Client: A histidine sits on a helix of my target, an OmpR/PhoB-type domain-containing protein from Actinomycetes, and I have a 90-residue minibinder modelled against it.

The target is: MLLAHVRALIRRGARERPAELRAGDLCLDPARRELRRGDDLVPLTAREFSVMEFLMRHAGDVVTKRAVLEGVWNDDFDGDPNIVEVYVGHLRNKVDRPFGRSAILTVRGAGYRLAADGG

The starting binder is: MIEVIEYPTMLSVELRAKNPKKFVKKLKKYVEKLKKELGSPFILVVEKEGWDIIIGMLPKGYSDDESEFESQKPLFLEIAKKIIEFIEKQ

Backbone model:
Amino acid sequence: MLLAHVRALIRRGARERPAELRAGDLCLDPARRELRRGDDLVPLTAREFSVMEFLMRHAGDVVTKRAVLEGVWNDDFDGDPNIVEVYVGHLRNKVDRPFGRSAILTVRGAGYRLAADGG
Amino acid sequence: MIEVIEYPTMLSVELRAKNPKKFVKKLKKYVEKLKKELGSPFILVVEKEGWDIIIGMLPKGYSDDESEFESQKPLFLEIAKKIIEFIEKQ
């Protein structure tokens, strides 16, 4: 019987997180929810931003499709996990291609890697 | 307003919906029927984000491979046409 679902694990305490994320000339500001490539603001949707943030927090490391899904789609996601590939595709076309860069890489059979040097 | 966006490695159909939760459910049902009919040698996924519905189509396995996308693009365009026709009948 599910009389109550208590979400007591939300951490709202003193969150002073100045952690701007950087990978080469990529600069992500979590507080403003903004991404820059060099001097250029790169407009992202809310979900695109969350995926990009996840990738940048793991810059240099291979992350699996499942890890991205779990890190970004936390709320009882019941859709197709291949939505991750759609968002990675969107990000490549917004963050890399317009700038001639290759930061978001596919690692065959393993997942994705954001190049720590911005690609 | 339905927008078809061709990227070098994928095709996206995007629209803004008045009731995106309800409409996404209808679209997902239709898309699952299409996948069954076509054998699903590709990725075809429907999701909502805020007021928007996003339908993404890309090759399996190598989402950054322009050559593989180009080889499947005629199929993706046909699928996009069927999806748009479904949307316009709603």
């Amino acid at each position: 019987m599910l009389l109550a679902h208590v979400r007591a694990l939300i951490r709202r305490g003193a969150r002073e997180r100045p952690a701007e994320l950087r990978a080469g000339d990529l600069c992500l500001d979590p507080a403003r929810r903004e991404l820059r490539r060099g001097d250029d603001l790169v407009p992202l949707t809310a979900r695109e931003f969350s995926v990009m943030e996840f990738l940048m927090r793991h810059a240099g490391d291979v992350v699996t499709k499942r890890a991205v899904l779990e890190g970004v789609w936390n709320d009882d996601f019941d859709g197709d996990p291949n939505i991750v590939e759609v968002y990675v595709g969107h990000l490549r076309n917004k963050v890399d291609r317009p700038f001639g860069r290759s930061a978001i890489l596919t690692v065959r059979g393993a997942g994705y890697r954001l190049a720590a040097d911005g690609g | 307003m339905i927008e078809v966006i061709e990227y070098p490695t994928m095709l996206s159909v995007e629209l803004r919906a008045k009731n995106p939760k309800k409409f996404v459910k209808k679209l997902k049902k239709y898309v699952e029927k299409l996948k069954k009919e076509l054998g699903s040698p590709f990725i075809l996924v429907v999701e909502k984000e805020g007021w928007d519905i996003i339908i993404g189509m890309l090759p399996k396995g190598y989402s950054d491979d322009e050559s593989e996308f180009e080889s499947q693009k005629p199929l993706f365009l046909e699928i996009a046409k069927k999806i748009i026709e479904f949307i316009e009948k709603q």

Consultant: That is the target's His90. The binder lays its strands across that helix, reaching the target's Arg47 on one side and Arg97 on the other. All structures and outcomes here are computational predictions, not measurements. Each mutant is built on the best design so far, the incumbent, and compared with it.

Client: What does P8Q+E47R do?

Consultant: It is predicted to be strongly deleterious. The binder's Pro8 rests against the target's Arg97, and its Glu47 against Phe77 and Ile83. The mutant has no reliable docked arrangement, so its contacts cannot be read or either substitution singled out.

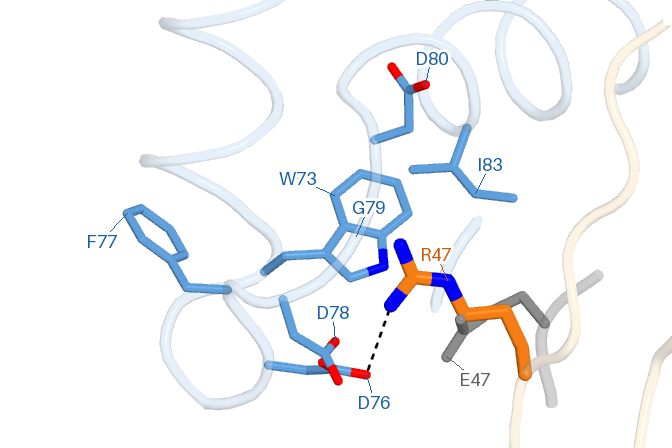
E47R near the target's Trp73, Phe77, Asp80 and Ile83, with the old side chain gray, the new one orange and target residues blue. Dashes in these pictures mark polar contacts in a single prediction; some don't hold up in repeat predictions, and the text doesn't count them.

Client: What about L58N, in the fourth strand?

Consultant: That is predicted to bind more weakly. Leucine lies against the target's Glu85, whereas asparagine only grazes it, and the binder's Ile43 loses Glu85 too. A smaller, polar group probably covers that side chain's carbon stem less well.

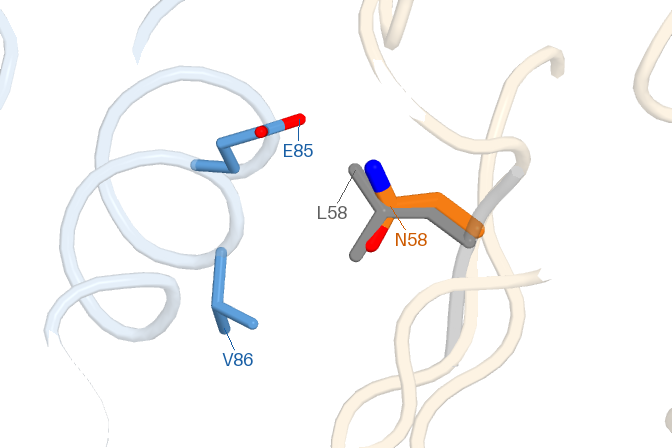
L58N beside the target's Glu85 and Val86.

Client: And L44I, in the third strand?

Consultant: It is predicted to be neutral. Either isomer just brushes the target's Asp80. The binder's Ile43 loses contact with Glu85, at no evident cost, and the starting design stays.

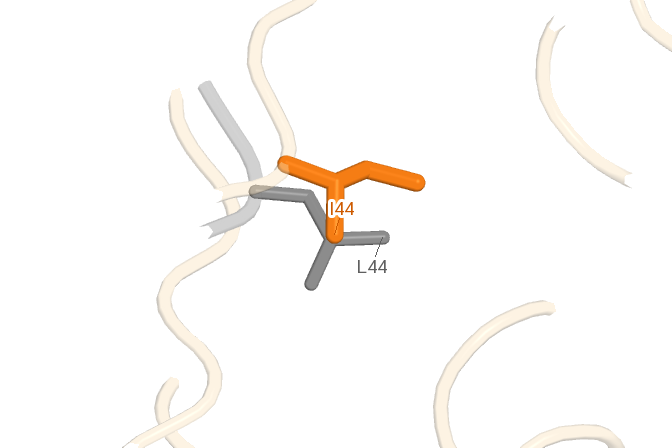
L44I, with no target residue near enough to draw.

Client: How does E14L+Q72M fare?

Consultant: It is superior by the score and becomes the incumbent. The binder's Glu14 only skims the target's His90, and neither Leu14 nor either residue at 72 has a lasting target contact. Elsewhere, the binder's Ser12 gains a hydrogen bond to His90, Glu49 settles against Tyr87, and Leu58 reaches Val86. The benefit may be indirect, and neither substitution can take the credit alone.

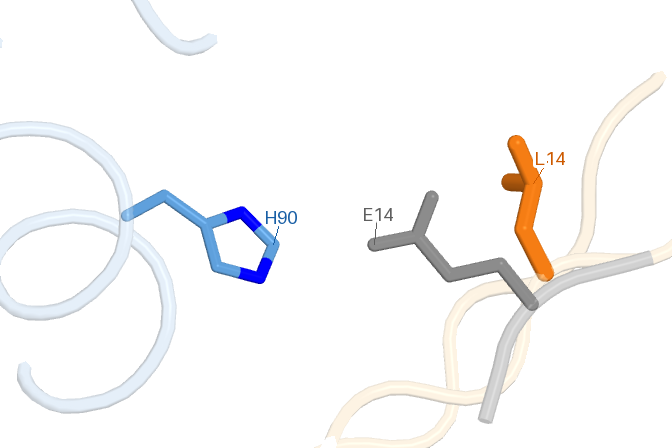
E14L near the target's His90.

Client: What happens with Y7W+L58A?

Consultant: The pair is predicted to destabilize the complex severely. Tryptophan keeps the tyrosine's contacts with the target's His90 and Asn93 and adds Lys94. Alanine, however, gives up Glu85 and Val86, and the binder's Tyr62 loses a backbone hydrogen bond to Arg92. Shrinking Leu58 is a plausible cause, given L58N, but tryptophan may contribute.

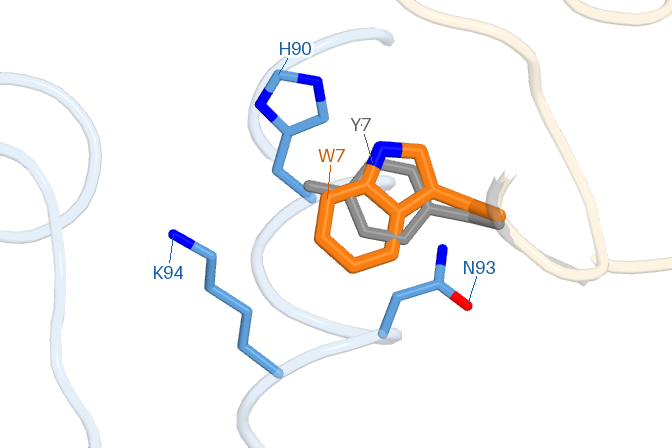
Y7W beside the target's His90, Asn93 and Lys94.

Client: And V24F, in the first helix?

Consultant: It is inferior by the score. Neither side chain stays in touch with the target, so contacts do not explain this. The larger ring might crowd the binder's own fold.

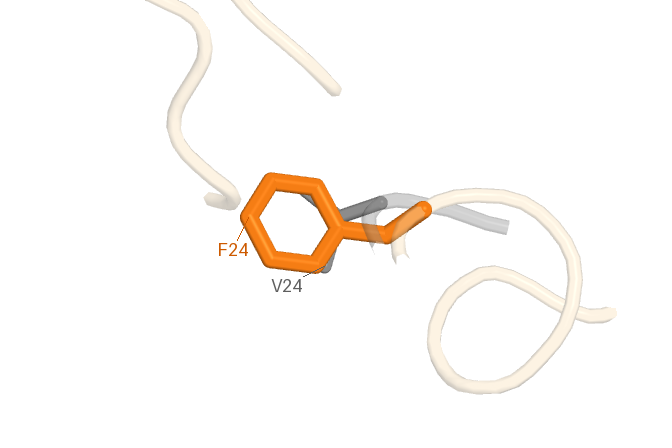
V24F, with no target residue within drawing range.

Client: What does E47R do by itself?

Consultant: It is predicted to bind much more weakly. The binder's Glu47 lies on the target's Phe77 and Ile83 and hydrogen-bonds to the Asp80 backbone. Arginine keeps Ile83, reaches Trp73 and forms a salt bridge with Asp76, but brings its positive charge close to the target's own Arg47. The binder's Lys35 and Val45 both lose Asp80, while Glu49 trades Thr45 for bonds to Arg47 and Trp73. Repulsion and rearrangement probably outweigh the new pairings.

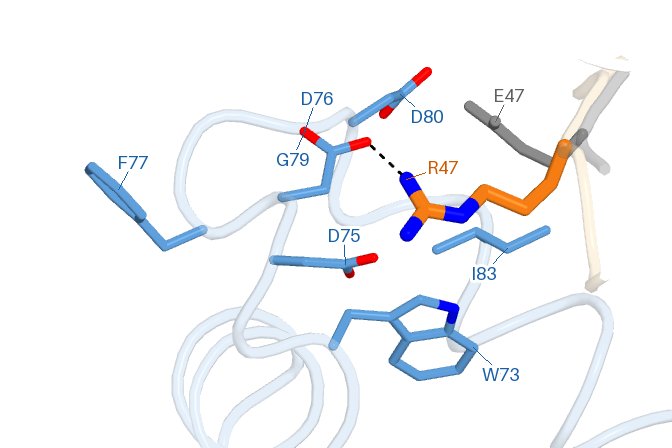
E47R among the target's Trp73, Asp76, Phe77, Asp80 and Ile83.

Client: How about P8V+E66D?

Consultant: That is predicted to be highly deleterious. The pose shifts, taking binder position 8 from the target's Arg97 to Val86 and His90. Asp66 keeps the salt bridge to Arg97 but not the packing of the longer glutamate. The binder's Tyr7 loses His90, Thr9 loses Asn93, and Met10 loses Val86, although Glu49 gains a salt bridge to Arg47. Either substitution could be behind the shift.

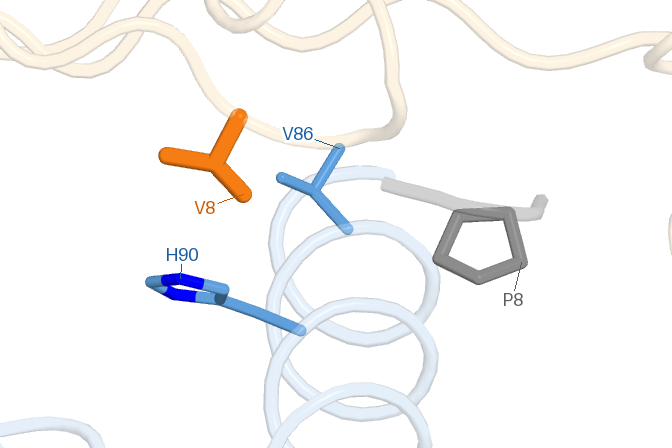
P8V near the target's Val86 and His90, with the old binder laid onto the new pose.

Client: What of M10E, in the second strand?

Consultant: It is predicted to destabilize the complex greatly. Methionine covers the target's Val86, Gly89 and His90, while glutamate offers only a hydrogen bond to His90. The binder's Tyr62 also loses Glu85, and Glu49 loses the Arg47 backbone. Glycine leaves room for a nonpolar group to lie against the helix, and a carboxylate probably pays dearly for shedding water there.

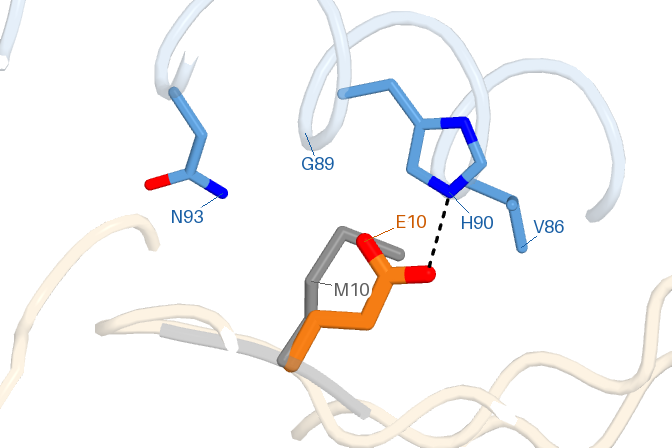
M10E facing the target's Val86, Gly89, His90 and Asn93.

Client: And M10L?

Consultant: The predicted effect is neutral. Leucine covers the same target residues as methionine, suggesting that nonpolar bulk matters more than sulfur. The binder's Glu49 loses its hydrogen bond to Thr45 without apparent penalty. Met10 stays.

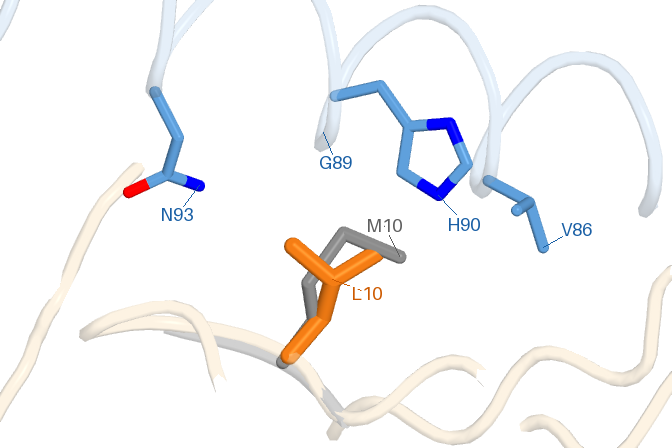
M10L facing the target's Val86, Gly89, His90 and Asn93.

Client: What does E47D do?

Consultant: It is level with the incumbent by the score. Aspartate gives up the target's Phe77 and Asp80 but keeps Ile83, forms a salt bridge with Arg47, and hydrogen-bonds to Trp73 and Tyr87. The binder's Lys48 gains a backbone bond to Arg47, while Glu49 gains Ala46 but loses Thr45 and Tyr87. The exchanges seem to cancel, and Glu47 stays.

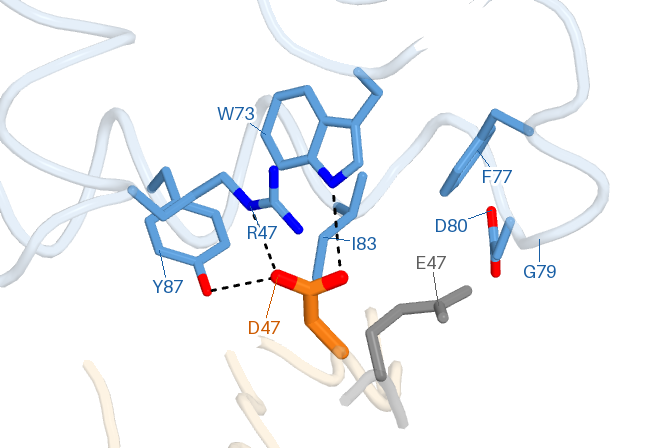
E47D among the target's Arg47, Trp73, Phe77, Ile83 and Tyr87.

Client: And E49R?

Consultant: It is far inferior by the score. The binder's Glu49 hydrogen-bonds to the target's Thr45, Tyr87 and Arg47 backbone, whereas arginine holds on to nothing. Hydroxyls and backbone amides at the start of a helix suit a carboxylate, which likely explains the loss. The binder's Glu47 leaves Phe77 for Arg47, Trp73 and Tyr87, but does not compensate.

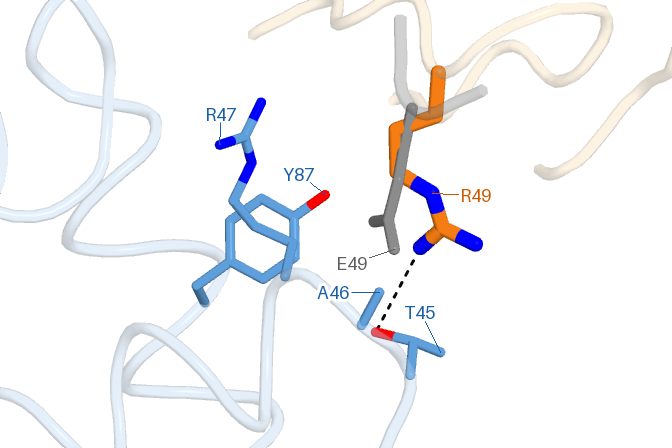
E49R near the target's Thr45, Ala46, Arg47 and Tyr87.

Client: How does S12T compare?

Consultant: It is predicted to bind more tightly and is carried forward. Threonine keeps the serine's hydrogen bond to the target's His90 and also presses against that residue. The added methyl probably supplies the gain, and branched side chains generally suit strands.

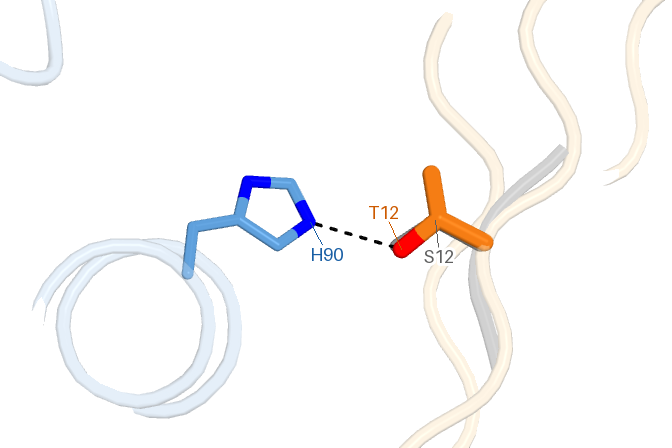
S12T beside the target's His90.

Client: What about V45A?

Consultant: This one is predicted to be beneficial, making it the incumbent. Valine touches the target's Asp80, Asn82 and Ile83, and alanine keeps only the latter two. The binder's Lys48 gains a backbone hydrogen bond to the target's Arg47, so the smaller side chain may let the strand seat more closely.

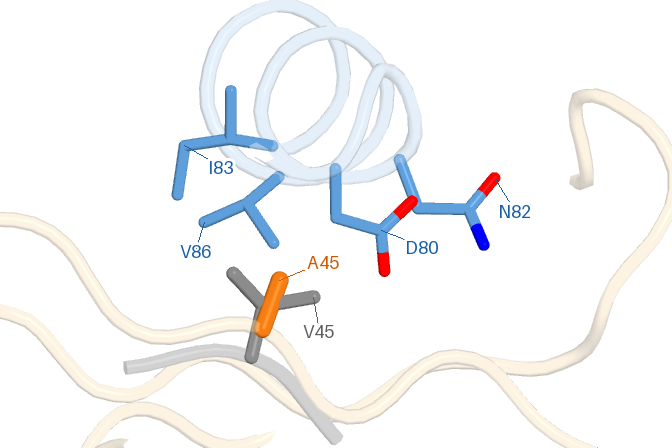
V45A near the target's Asp80, Asn82, Ile83 and Val86.

Client: What does M10E do in this background?

Consultant: It is predicted to bind far more weakly here too. Glutamate now lies against the target's Gly89 and His90 and hydrogen-bonds to the histidine, but lacks the methionine's contact with Val86. Backbone bonds from the binder's Lys48 to Arg47 and Tyr62 to Arg92 also go. Again, a polar bond seems a poor substitute for nonpolar cover.

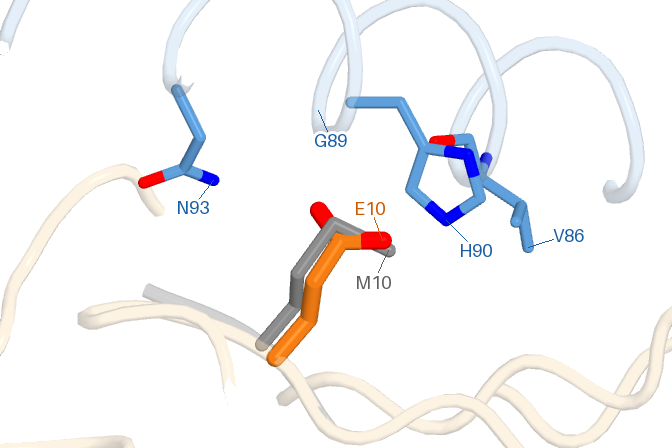
M10E against the target's Val86, Gly89, His90 and Asn93.

Client: And E47D in this background?

Consultant: It is predicted to be neutral again. Aspartate keeps the target's Ile83 and trades Phe77 for a salt bridge with Arg47 and hydrogen bonds to Trp73 and Tyr87. A longer list of contacts need not mean a better design, and Glu47 remains.

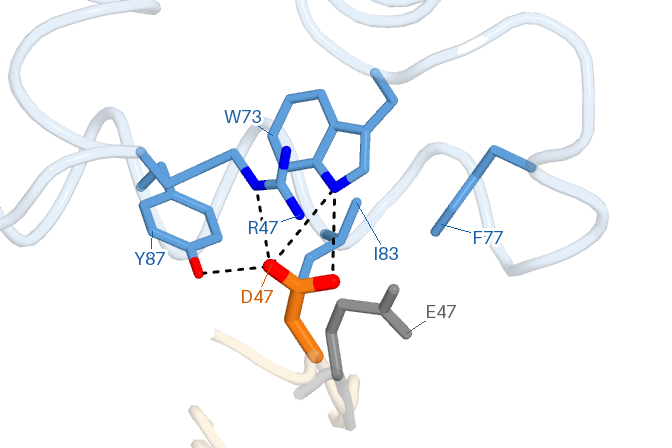
E47D beside the target's Arg47, Trp73, Phe77, Ile83 and Tyr87.

Client: What about I83V, in the binder's second helix?

Consultant: It is predicted to leave the complex about as stable. Neither residue makes a persistent target contact. A salt bridge appears between the binder's Glu47 and the target's Arg47, but the incumbent stands.

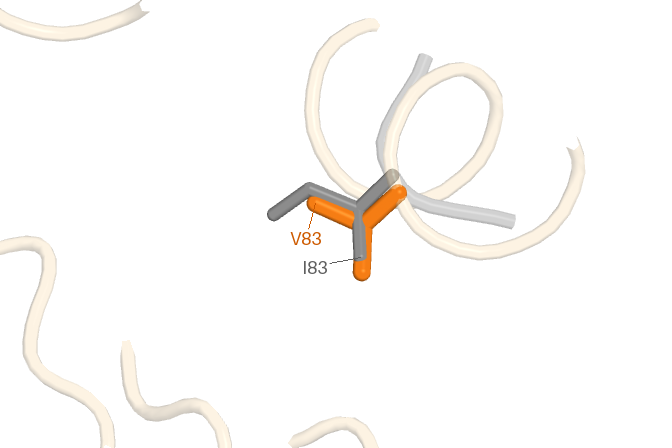
I83V in the binder, with no target residue close enough to draw.

Client: How does P8E fare?

Consultant: It roughly ties by the score and is not kept. Glutamate retains the proline's contact with the target's Arg97, adding a salt bridge to it and a backbone hydrogen bond to Asn93. The binder's Thr9 gains contact with Arg97 as Glu66 stops packing against it. That arginine already has acidic company, so another partner may add little.

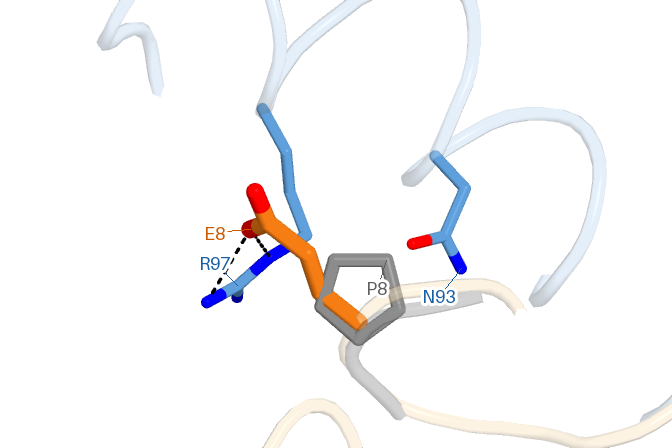
P8E near the target's Asn93 and Arg97.

Client: And V46A?

Consultant: It is predicted to be neutral. Both side chains merely graze the target's Ile83. The binder's Lys48 loses its backbone bond to the target's Arg47 without evident cost, which cautions against crediting that bond alone for the V45A gain. Val46 stays.

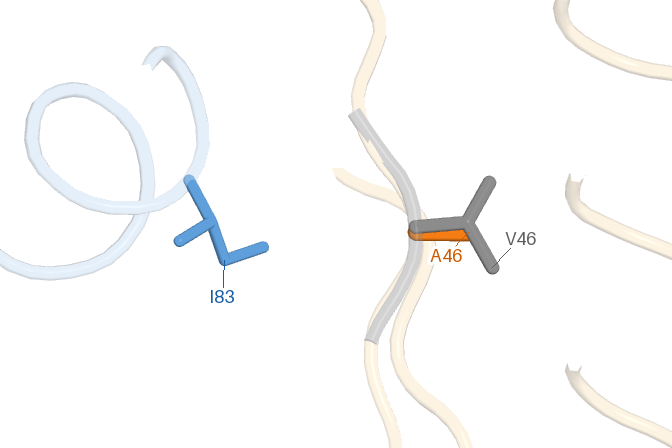
V46A near the target's Ile83.

Client: Which design is best overall?

Consultant: The one carrying S12T+E14L+V45A+Q72M. It is far superior to the start by the score, and its interface is predicted with confidence.

Its sequence is: MIEVIEYPTMLTVLLRAKNPKKFVKKLKKYVEKLKKELGSPFILAVEKEGWDIIIGMLPKGYSDDESEFESMKPLFLEIAKKIIEFIEKQ

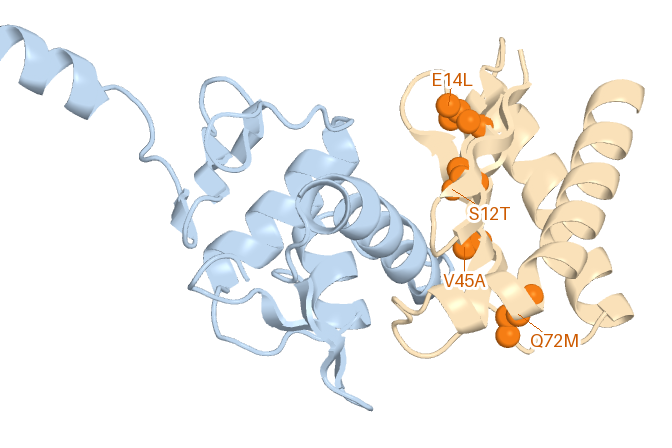
The whole final complex, with the target pale blue, the binder pale orange and side chains that differ from the start as orange spheres.

Client: So what does this target want from a binder?

Consultant: The predictions favor nonpolar cover along the central helix: methionine or leucine at binder position 10 over the target's Val86, Gly89 and His90, and leucine at 58 against Glu85 and Val86. Threonine at 12 both bonds to and packs against His90, and small alanine suits 45, beside Asn82 and Ile83. Near the target's Arg47 they favor acids: glutamate at 49 for Thr45, Tyr87 and the nearby backbone, and either glutamate or aspartate at 47.

The modelled interface also draws on the binder's Tyr7 at His90 and Asn93, Lys35 at Asp80, Tyr62 among Lys65, Glu85 and Tyr112, and Asp64 and Glu66 at Arg97, though no mutant isolates their roles. Leu14 and Met72 are favored as a pair, without steady target contacts.

The predictions argue against arginine at binder positions 47 or 49, glutamate at 10, a smaller polar residue at 58 and phenylalanine at 24, and against adding a polar bond at the expense of good nonpolar packing.